# A minibinder interface with the UPF0250 protein CMD83_07150

## The starting interface

The starting design was a helical minibinder of 94 residues, modelled against the strands and adjoining loops of the UPF0250 protein CMD83_07150 from a Gammaproteobacteria bacterium.

Target sequence: MADDEAPRIEFPCDYPIKVIGDAVPDFLEQVVAIVRTYDDSLTAERITERDSRKGNYRSVTMRVHVLSEAQLQPMFNELKAISAVRMVL

Starting binder: MSEVEEAIELMDLALDSHDLSFAQVKRAIRNMYKMIEGKDEEIVKRAASKFLKRIEPELASYDSPRARKLVKAARRASGNDEAAARVFRILASL

A model of the two together, with the target as the first chain:
Amino acid sequence: MADDEAPRIEFPCDYPIKVIGDAVPDFLEQVVAIVRTYDDSLTAERITERDSRKGNYRSVTMRVHVLSEAQLQPMFNELKAISAVRMVL
Amino acid sequence: MSEVEEAIELMDLALDSHDLSFAQVKRAIRNMYKMIEGKDEEIVKRAASKFLKRIEPELASYDSPRARKLVKAARRASGNDEAAARVFRILASL
Repeated sequence: MADDEAPRIEFPCDYPIKVIGDAVPDFLEQVVAIVRTYDDSLTAERITERDSRKGNYRSVTMRVHVLSEAQLQPMFNELKAISAVRMVL
Repeated sequence: MSEVEEAIELMDLALDSHDLSFAQVKRAIRNMYKMIEGKDEEIVKRAASKFLKRIEPELASYDSPRARKLVKAARRASGNDEAAARVFRILASL
């Protein structure tokens, strides 16, 4: 449910998602594999990857084409289930 | 690395591009709280104080009455780890 202080979001839309976790070699691949089951048009231009200053953690920021609000919770749950993932924002 | 240092590195990575929406910042706060809840009380106090210092600038950037209230609460807790822990728990419940 949207926050009263946030703009109402109309679906479908490009929804911002940031996934943060352990900097394991296949982190990006694991995240993208999940997201593509919801948005099969996801391409590199909508993905940004960053490492923490000390290199222990990595983030993947995506603009995900989400068809409906109902897709968000299942997708977040699947992302959180990845063992390397520490948070999904 | 210590549990506090790990949590701080994660928070810094989450905030470093300054691209989070208010909703995403609230989720970040909830995640950080879950990482430290149930830990030793000294760890919780130190972590909460450090988290508030990092989160305050992000909250201050939002044009929101709720965000402004949270900034004031974070500033009032500055320099008092016990107050920071109480404020952080309140923030995490949003």

All structures and outcomes described here came from computational prediction, and none from laboratory measurement.

The binder's first helix lay across the target's Tyr57, with Glu9 hydrogen-bonded to target Ser52 and Asn56, and Leu13 resting on Ile20 and the neighbouring strands. In the following binder loop, Asp16 and Asp19 formed salt bridges with target Arg50 and Lys18, respectively. The second helix covered target Met87 and Leu89. Each subsequent design added mutations to the best binder so far, the incumbent, and was compared with it.

## Helix 1 and the loop that follows it

Mutating glutamate 9 to glycine, serine 17 to glycine and arginine 27 to histidine produced much looser predicted binding than the incumbent's. Gly9 had no side chain to hydrogen-bond with target Ser52 and Asn56, Gly17 gave up the serine's bond to target Lys18, and His27 only grazed target Leu89. Glycine also tends to destabilize helices, which may have added to the cost.

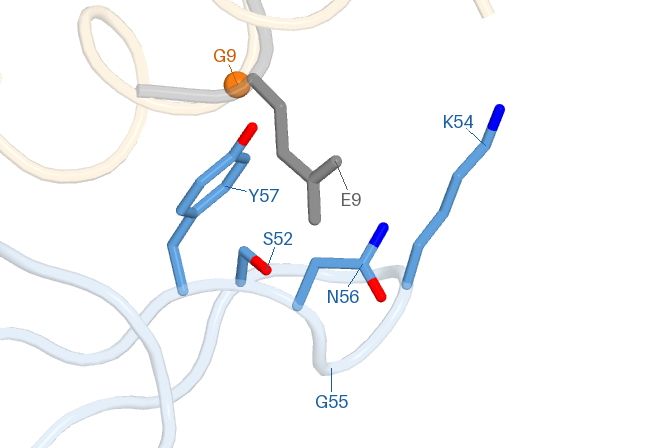
Glutamate 9 to glycine beside target Ser52, Asn56 and Tyr57, with the old side chain in gray, the new in orange and target residues in blue. These views use one predicted model apiece and draw its polar contacts as dashes; only those that persist from model to model count as bonds in the text.

The substitutions glutamate 9 to asparagine, alanine 14 to aspartate and proline 65 to tyrosine sharply reduced predicted affinity. No reliable pose emerged, so the new contacts could not be assessed. Asparagine is shorter than glutamate and uncharged, while aspartate introduced a charge where the binder's backbone had bonded to target Lys18; either could have been disruptive.

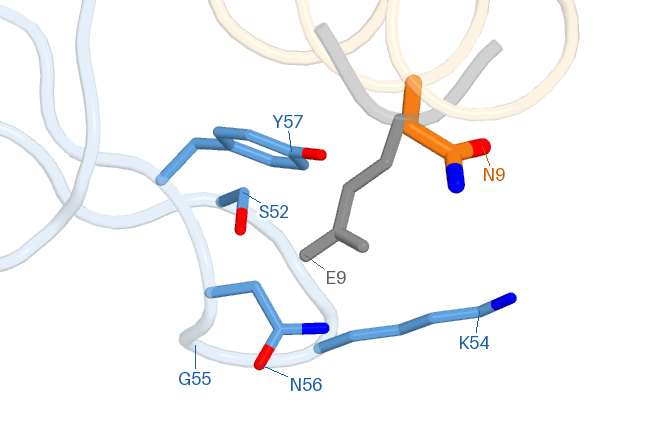
Glutamate 9 to asparagine, with target Ser52, Lys54, Asn56 and Tyr57.

For the design with leucine 20 to proline, arginine 27 to methionine and serine 64 to arginine, modelled binding deteriorated greatly. Met27 still lay against target Leu89, and Arg64 found a salt bridge with target Asp4. Pro20, however, lost the leucine's contacts with target Lys18 and Leu89, and binder Ser17 and Asp19 also released Lys18, suggesting that proline had distorted the loop.

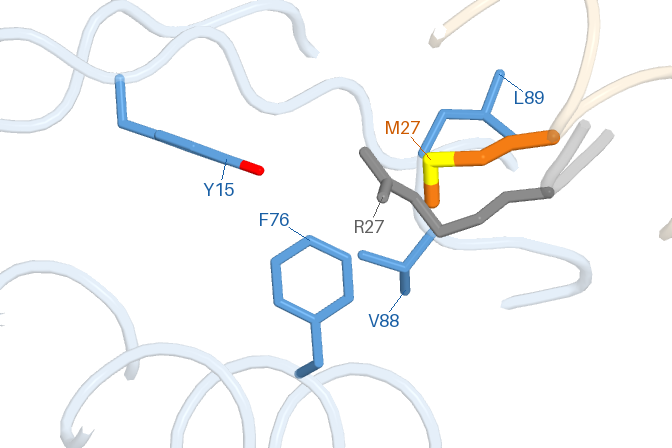
Arginine 27 to methionine, with target Tyr15, Phe76, Val88 and Leu89.

Next came leucine 13 to isoleucine, phenylalanine 22 to leucine and lysine 26 to leucine; relative to the incumbent, predicted binding was essentially unchanged. Ile13 left target Ile20 and Arg50 but kept to Ser52, Tyr57 and Ser59, and its backbone bonded to Lys18. An aliphatic side chain of equal size apparently served here. The other two positions had been peripheral, and the starting design remained the incumbent.

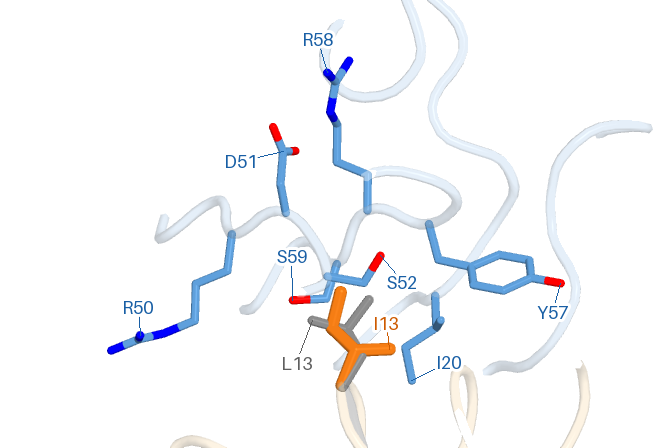
Leucine 13 to isoleucine, with target Ile20, Arg50, Ser52, Tyr57 and Ser59.

Mutating serine 17 to tryptophan, asparagine 31 to serine and methionine 35 to glutamine produced tighter predicted binding, and this design became the incumbent. Where serine had hydrogen-bonded to target Lys18, Trp17 spread across Pro16, Ile17, Lys18 and Thr61. A broad ring can bury such a strand surface, including the aliphatic stem of a lysine. On helix 2, Ser31 loosened its contact with target Met87, while Gln35 packed there and bonded to the backbone of target Arg86. Both the ring and the amide may have contributed.

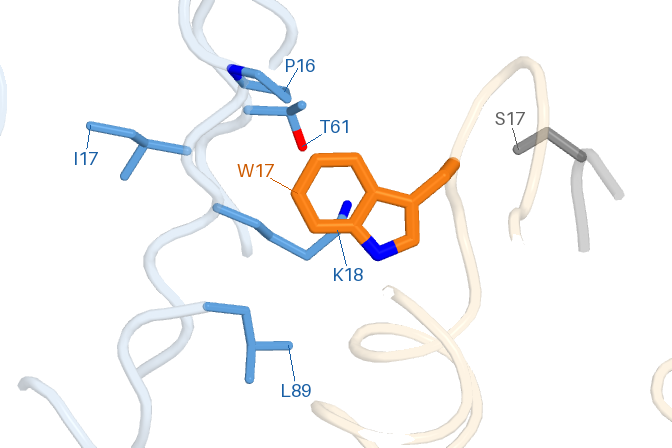
Serine 17 to tryptophan, with target Pro16, Ile17, Lys18 and Thr61, the old binder laid onto the new pose.

## The surface around target Tyr57

The substitutions glutamate 9 to arginine, leucine 10 to tryptophan and serine 64 to arginine greatly reduced computed affinity, and the complex could not be placed with confidence. Arg9 reversed the charge beside target Lys54, and Trp10 demanded more room where leucine had fitted against target Tyr57 and Met87. Repulsion and crowding were both plausible.

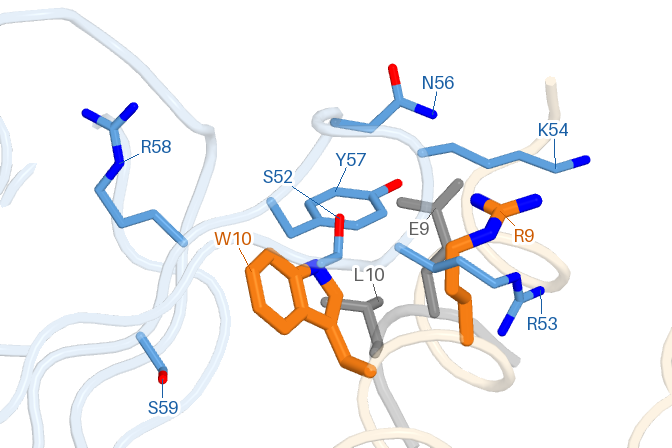
Glutamate 9 to arginine and leucine 10 to tryptophan near target Ser52, Lys54 and Tyr57, the variant laid onto the earlier pose.

For the design with leucine 13 to alanine, methionine 32 to glycine and glutamine 35 to leucine, predicted binding deteriorated severely. Ala13 kept the backbone bond to target Lys18 but none of the leucine's packing. Gly32 and Leu35 only brushed target Met87, and leucine could not replace the amide's bond to target Arg86. Both helices had thus lost contact surface together.

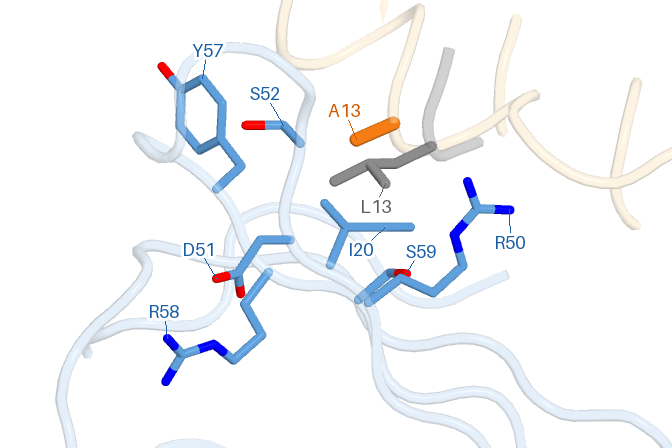
Leucine 13 to alanine, with target Ile20, Arg50, Ser52, Tyr57 and Ser59.

The next design carried glutamate 6 to glycine, leucine 13 to arginine and aspartate 16 to leucine; modelled binding fell far below the incumbent's. With no dependable pose, any explanation rested on the earlier structure. There, Arg13 would have brought positive charge near target Lys18 and Arg50, just as Leu16 removed the salt bridge to Arg50 and Gly6 withdrew packing from Tyr57.

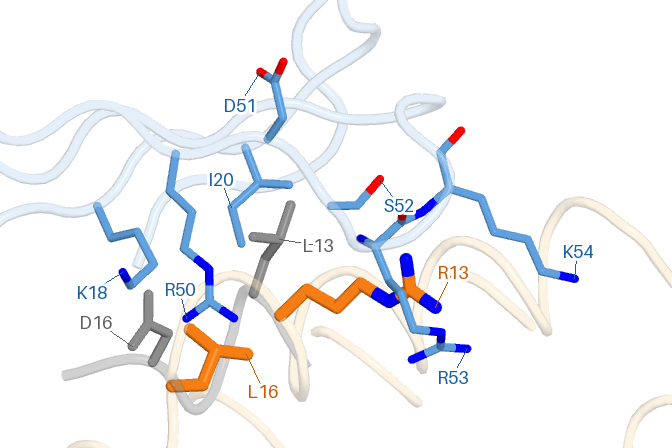
Leucine 13 to arginine and aspartate 16 to leucine near target Lys18, Ile20 and Arg50, the variant laid onto the earlier pose.

Mutating glutamate 6 to arginine, isoleucine 8 to leucine and lysine 26 to phenylalanine produced far looser predicted binding. Arg6 still rested on target Tyr57, and position 8 had been marginal. Phe26 forfeited a salt bridge to target Asp3, and binder Glu5 lost another to target Lys54. These modest changes did not fully explain so large a decline.

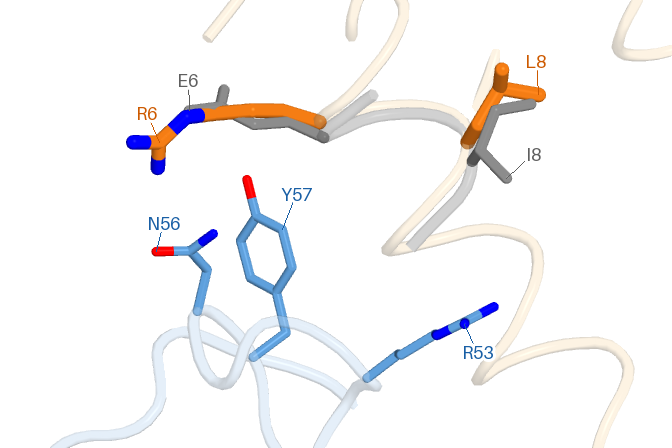
Glutamate 6 to arginine and isoleucine 8 to leucine, with target Arg53, Asn56 and Tyr57.

## The binder loop and target Pro16 to Lys18

The substitutions tryptophan 17 to tyrosine, alanine 23 to asparagine and leucine 94 to tyrosine reduced predicted affinity. Tyr17 lay against target Arg50, away from the Pro16, Ile17, Lys18 and Thr61 surface that tryptophan had covered. Contacts at the other two positions did not change, which suggested that an aromatic ring alone was not enough, and that its size or shape mattered.

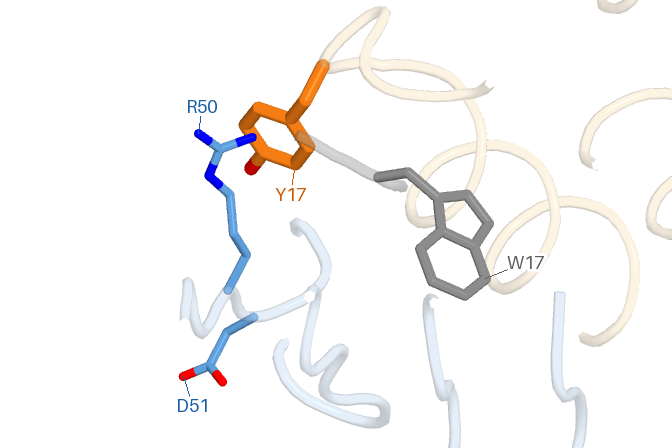
Tryptophan 17 to tyrosine, with target Arg50 and Asp51, the old binder laid onto the new pose.

For the design with isoleucine 8 to valine, tryptophan 17 to glycine and glutamine 35 to leucine, computed binding deteriorated. Val8 lay clear of the target, Gly17 left the strand surface uncovered, and Leu35 lost both the bond to target Arg86 and the packing on Met87. The losses at 17 and 35 were the likely causes, although their shares could not be separated.

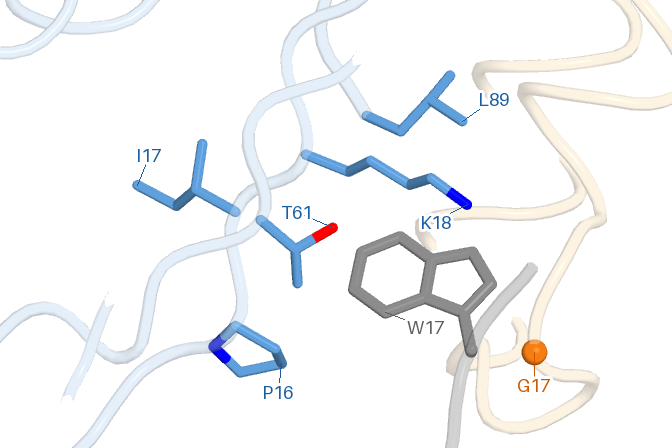
Tryptophan 17 to glycine, with target Pro16, Ile17, Lys18 and Thr61.

## The target-facing side of helix 1

Glutamate 9 to glutamine, leucine 10 to isoleucine and phenylalanine 22 to threonine followed; relative to the incumbent, predicted binding weakened greatly. Gln9 kept a hydrogen bond to target Ser52 and bonded to the backbone of Lys54, but lost Asn56. Ile10 no longer reached target Met87, and Thr22 left target Glu5. Since glutamine preserves glutamate's length, the missing negative charge may have mattered beside this basic loop.

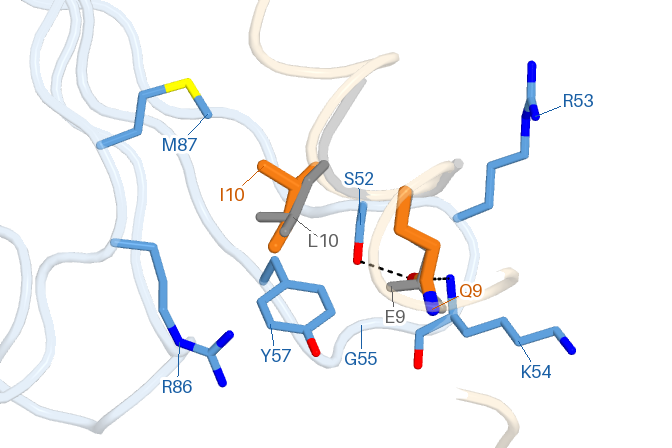
Glutamate 9 to glutamine and leucine 10 to isoleucine, with target Ser52, Lys54, Tyr57 and Met87.

Mutating glutamate 5 to tyrosine, alanine 14 to phenylalanine and serine 31 to isoleucine produced much looser modelled binding. Phe14 gained packing on target Ile20, Met87 and Leu89, as did Ile31 on Met87. However, Tyr5 lost the salt bridge to target Lys54, binder Gln35 lost its bond to target Arg86, and binder Arg27 approached the like-charged target Lys80. The added bulk may have pushed helix 2 out of its preferred position.

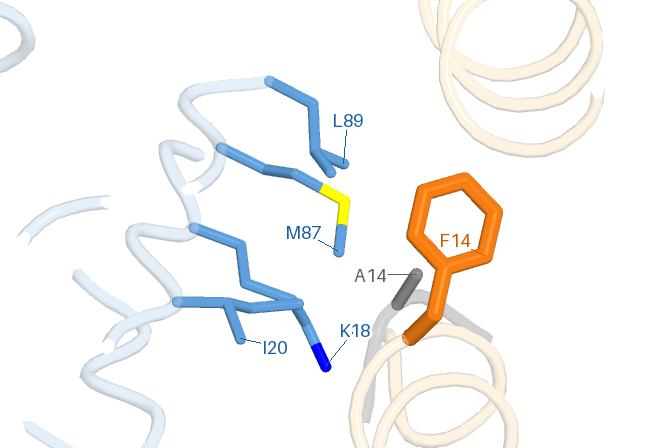
Alanine 14 to phenylalanine, with target Lys18, Ile20, Met87 and Leu89.

The substitutions alanine 14 to proline, phenylalanine 22 to methionine and lysine 26 to glutamate sharply reduced predicted affinity. The binder adopted a different pose, with Pro14 against target Pro16 and Thr61. Met22 left target Glu5, and Glu26 exchanged the salt bridge with target Asp3 for contact with Pro7. Proline, which cannot donate a backbone hydrogen bond, may have deformed the end of helix 1.

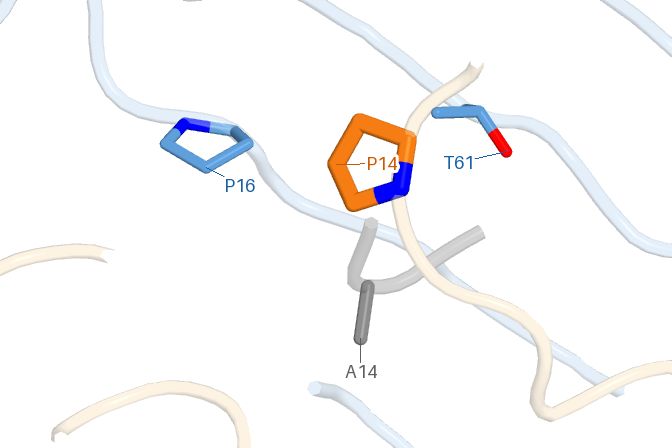
Alanine 14 to proline, with target Pro16 and Thr61, the old binder laid onto the new pose.

For the design with leucine 13 to tyrosine, alanine 23 to leucine and serine 64 to glutamine, predicted binding deteriorated greatly. Tyr13 kept most of the leucine's packing and added hydrogen bonds to target Ser59 and the backbone of Arg50, while Leu23 and Gln64 contributed little. Yet binder Glu9 lost its bond to target Ser52, and binder Glu6 left Tyr57. The larger ring was probably accommodated at the expense of the rest of the helix.

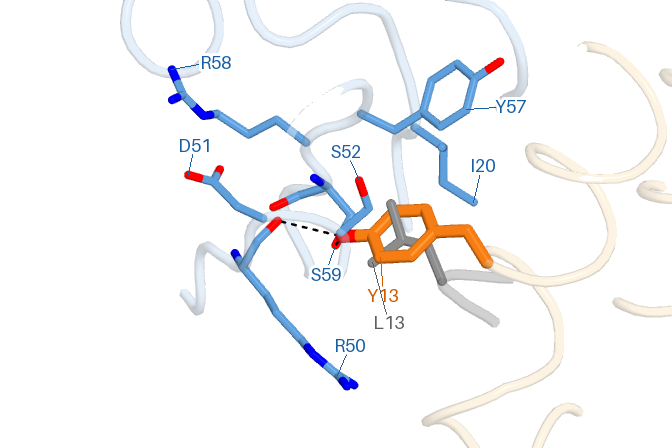
Leucine 13 to tyrosine, with target Ile20, Arg50, Ser52, Tyr57 and Ser59.

## Helices 1 and 2 across the target's strands

Next came arginine 27 to serine, tyrosine 33 to tryptophan and serine 64 to arginine; predicted binding improved, and this design replaced the incumbent. The contacts did not explain the gain. Ser27 only skimmed target Leu89, on which arginine had packed, Trp33 made no lasting target contact, and Arg64 remained marginal near target Glu5. An effect on the binder's own fold was possible but unproven.

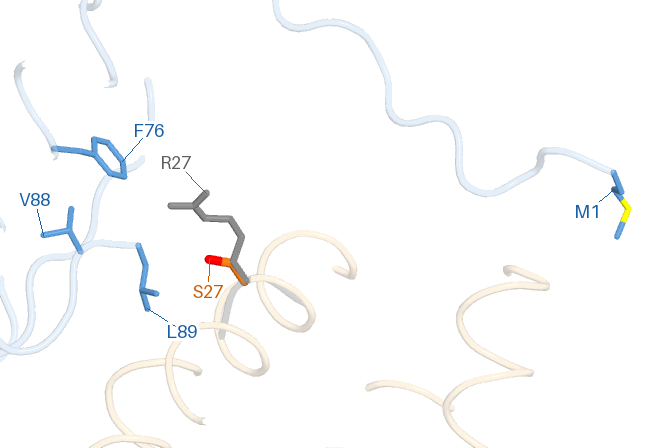
Arginine 27 to serine, with target Phe76, Val88 and Leu89.

Mutating glutamate 6 to arginine, leucine 13 to alanine and tryptophan 17 to glycine produced looser predicted binding. Arg6 stayed on target Tyr57, but Ala13 and Gly17 were too small to cover the strands beneath them. Binder Leu10 gained contact with target Ile20 and Arg86, perhaps compensating in part.

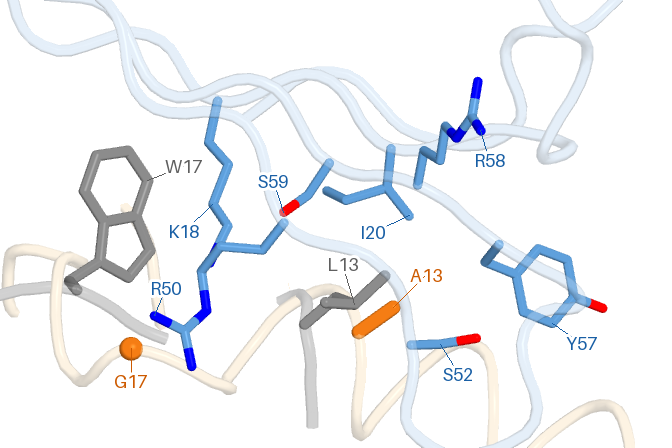
Leucine 13 to alanine and tryptophan 17 to glycine, with target Lys18, Ile20, Tyr57 and Ser59.

The substitutions glutamate 6 to arginine, glutamate 9 to valine and serine 27 to proline greatly reduced computed affinity. Arg6 hydrogen-bonded to target Tyr57 but came close to the positive Arg86. Val9 retained packing on Tyr57 and none of the glutamate's hydrogen bonds. Pro27 may have disturbed helix 2, since binder Ser31 and Met32 both left target Met87.

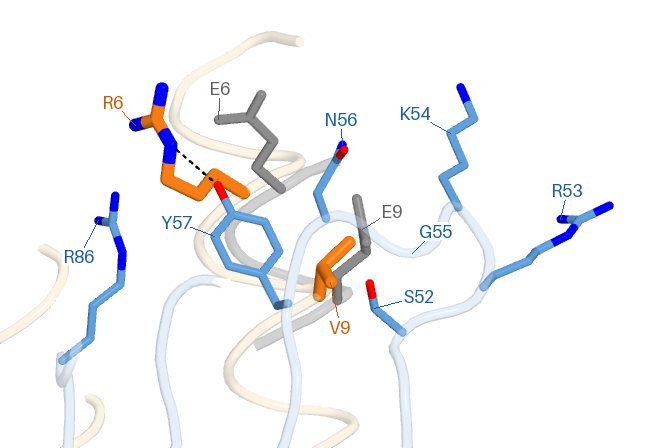
Glutamate 9 to valine and glutamate 6 to arginine, with target Ser52, Asn56, Tyr57 and Arg86.

For the design with leucine 13 to alanine, leucine 15 to phenylalanine and isoleucine 43 to threonine, modelled binding deteriorated severely. Ala13 again lost the leucine's packing, the pose shifted, and binder Asp16 and Trp17 lost contacts with target Lys18 and Pro16, respectively. Positions 15 and 43 made no steady target contact, so any effect of theirs was probably on the binder's fold.

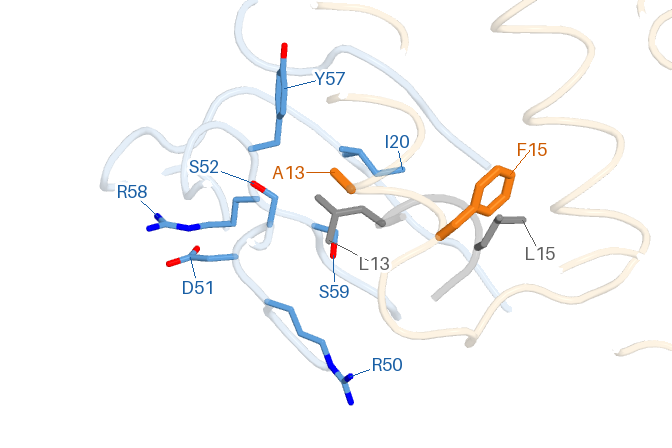
Leucine 13 to alanine and leucine 15 to phenylalanine, with target Ile20, Ser52, Tyr57 and Ser59.

## The final complex and the target's preferences

The best design overall combined Trp17, Ser31 and Gln35 with Ser27, Trp33 and Arg64. It had a confidently modelled interface and was predicted to bind far better than the starting design.

Final binder: MSEVEEAIELMDLALDWHDLSFAQVKSAIRSMWKQIEGKDEEIVKRAASKFLKRIEPELASYDRPRARKLVKAARRASGNDEAAARVFRILASL

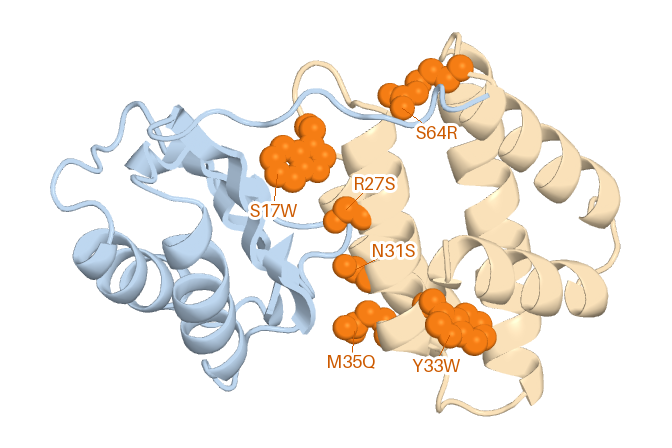
The whole final complex, with the target in pale blue, the binder in pale orange and the side chains that differ from the start as orange spheres.

Because mutations were always made together, preferences at single positions remain inferences. On helix 1, the predictions favored glutamate at 9, bonded to target Ser52 and Asn56; every design that replaced it fared far worse. They favored leucine at 10, against target Tyr57 and Met87, a medium aliphatic residue at 13, either leucine or isoleucine, and a small alanine at 14. In the loop, they favored tryptophan at 17 over target Pro16, Ile17, Lys18 and Thr61. On helix 2, they favored Met32 against target Met87, and glutamine at 35 to bond with the backbone of target Arg86.

The predictions disfavored positive charge at binder positions 6, 9 and 13, near the target's basic residues, along with alanine at 13, aromatic bulk at 10, 13 or 14, and new glycines or prolines in the contacting helices and loop. The favored binder kept an acidic, closely fitted first helix and covered the adjoining strand surface with a broad ring.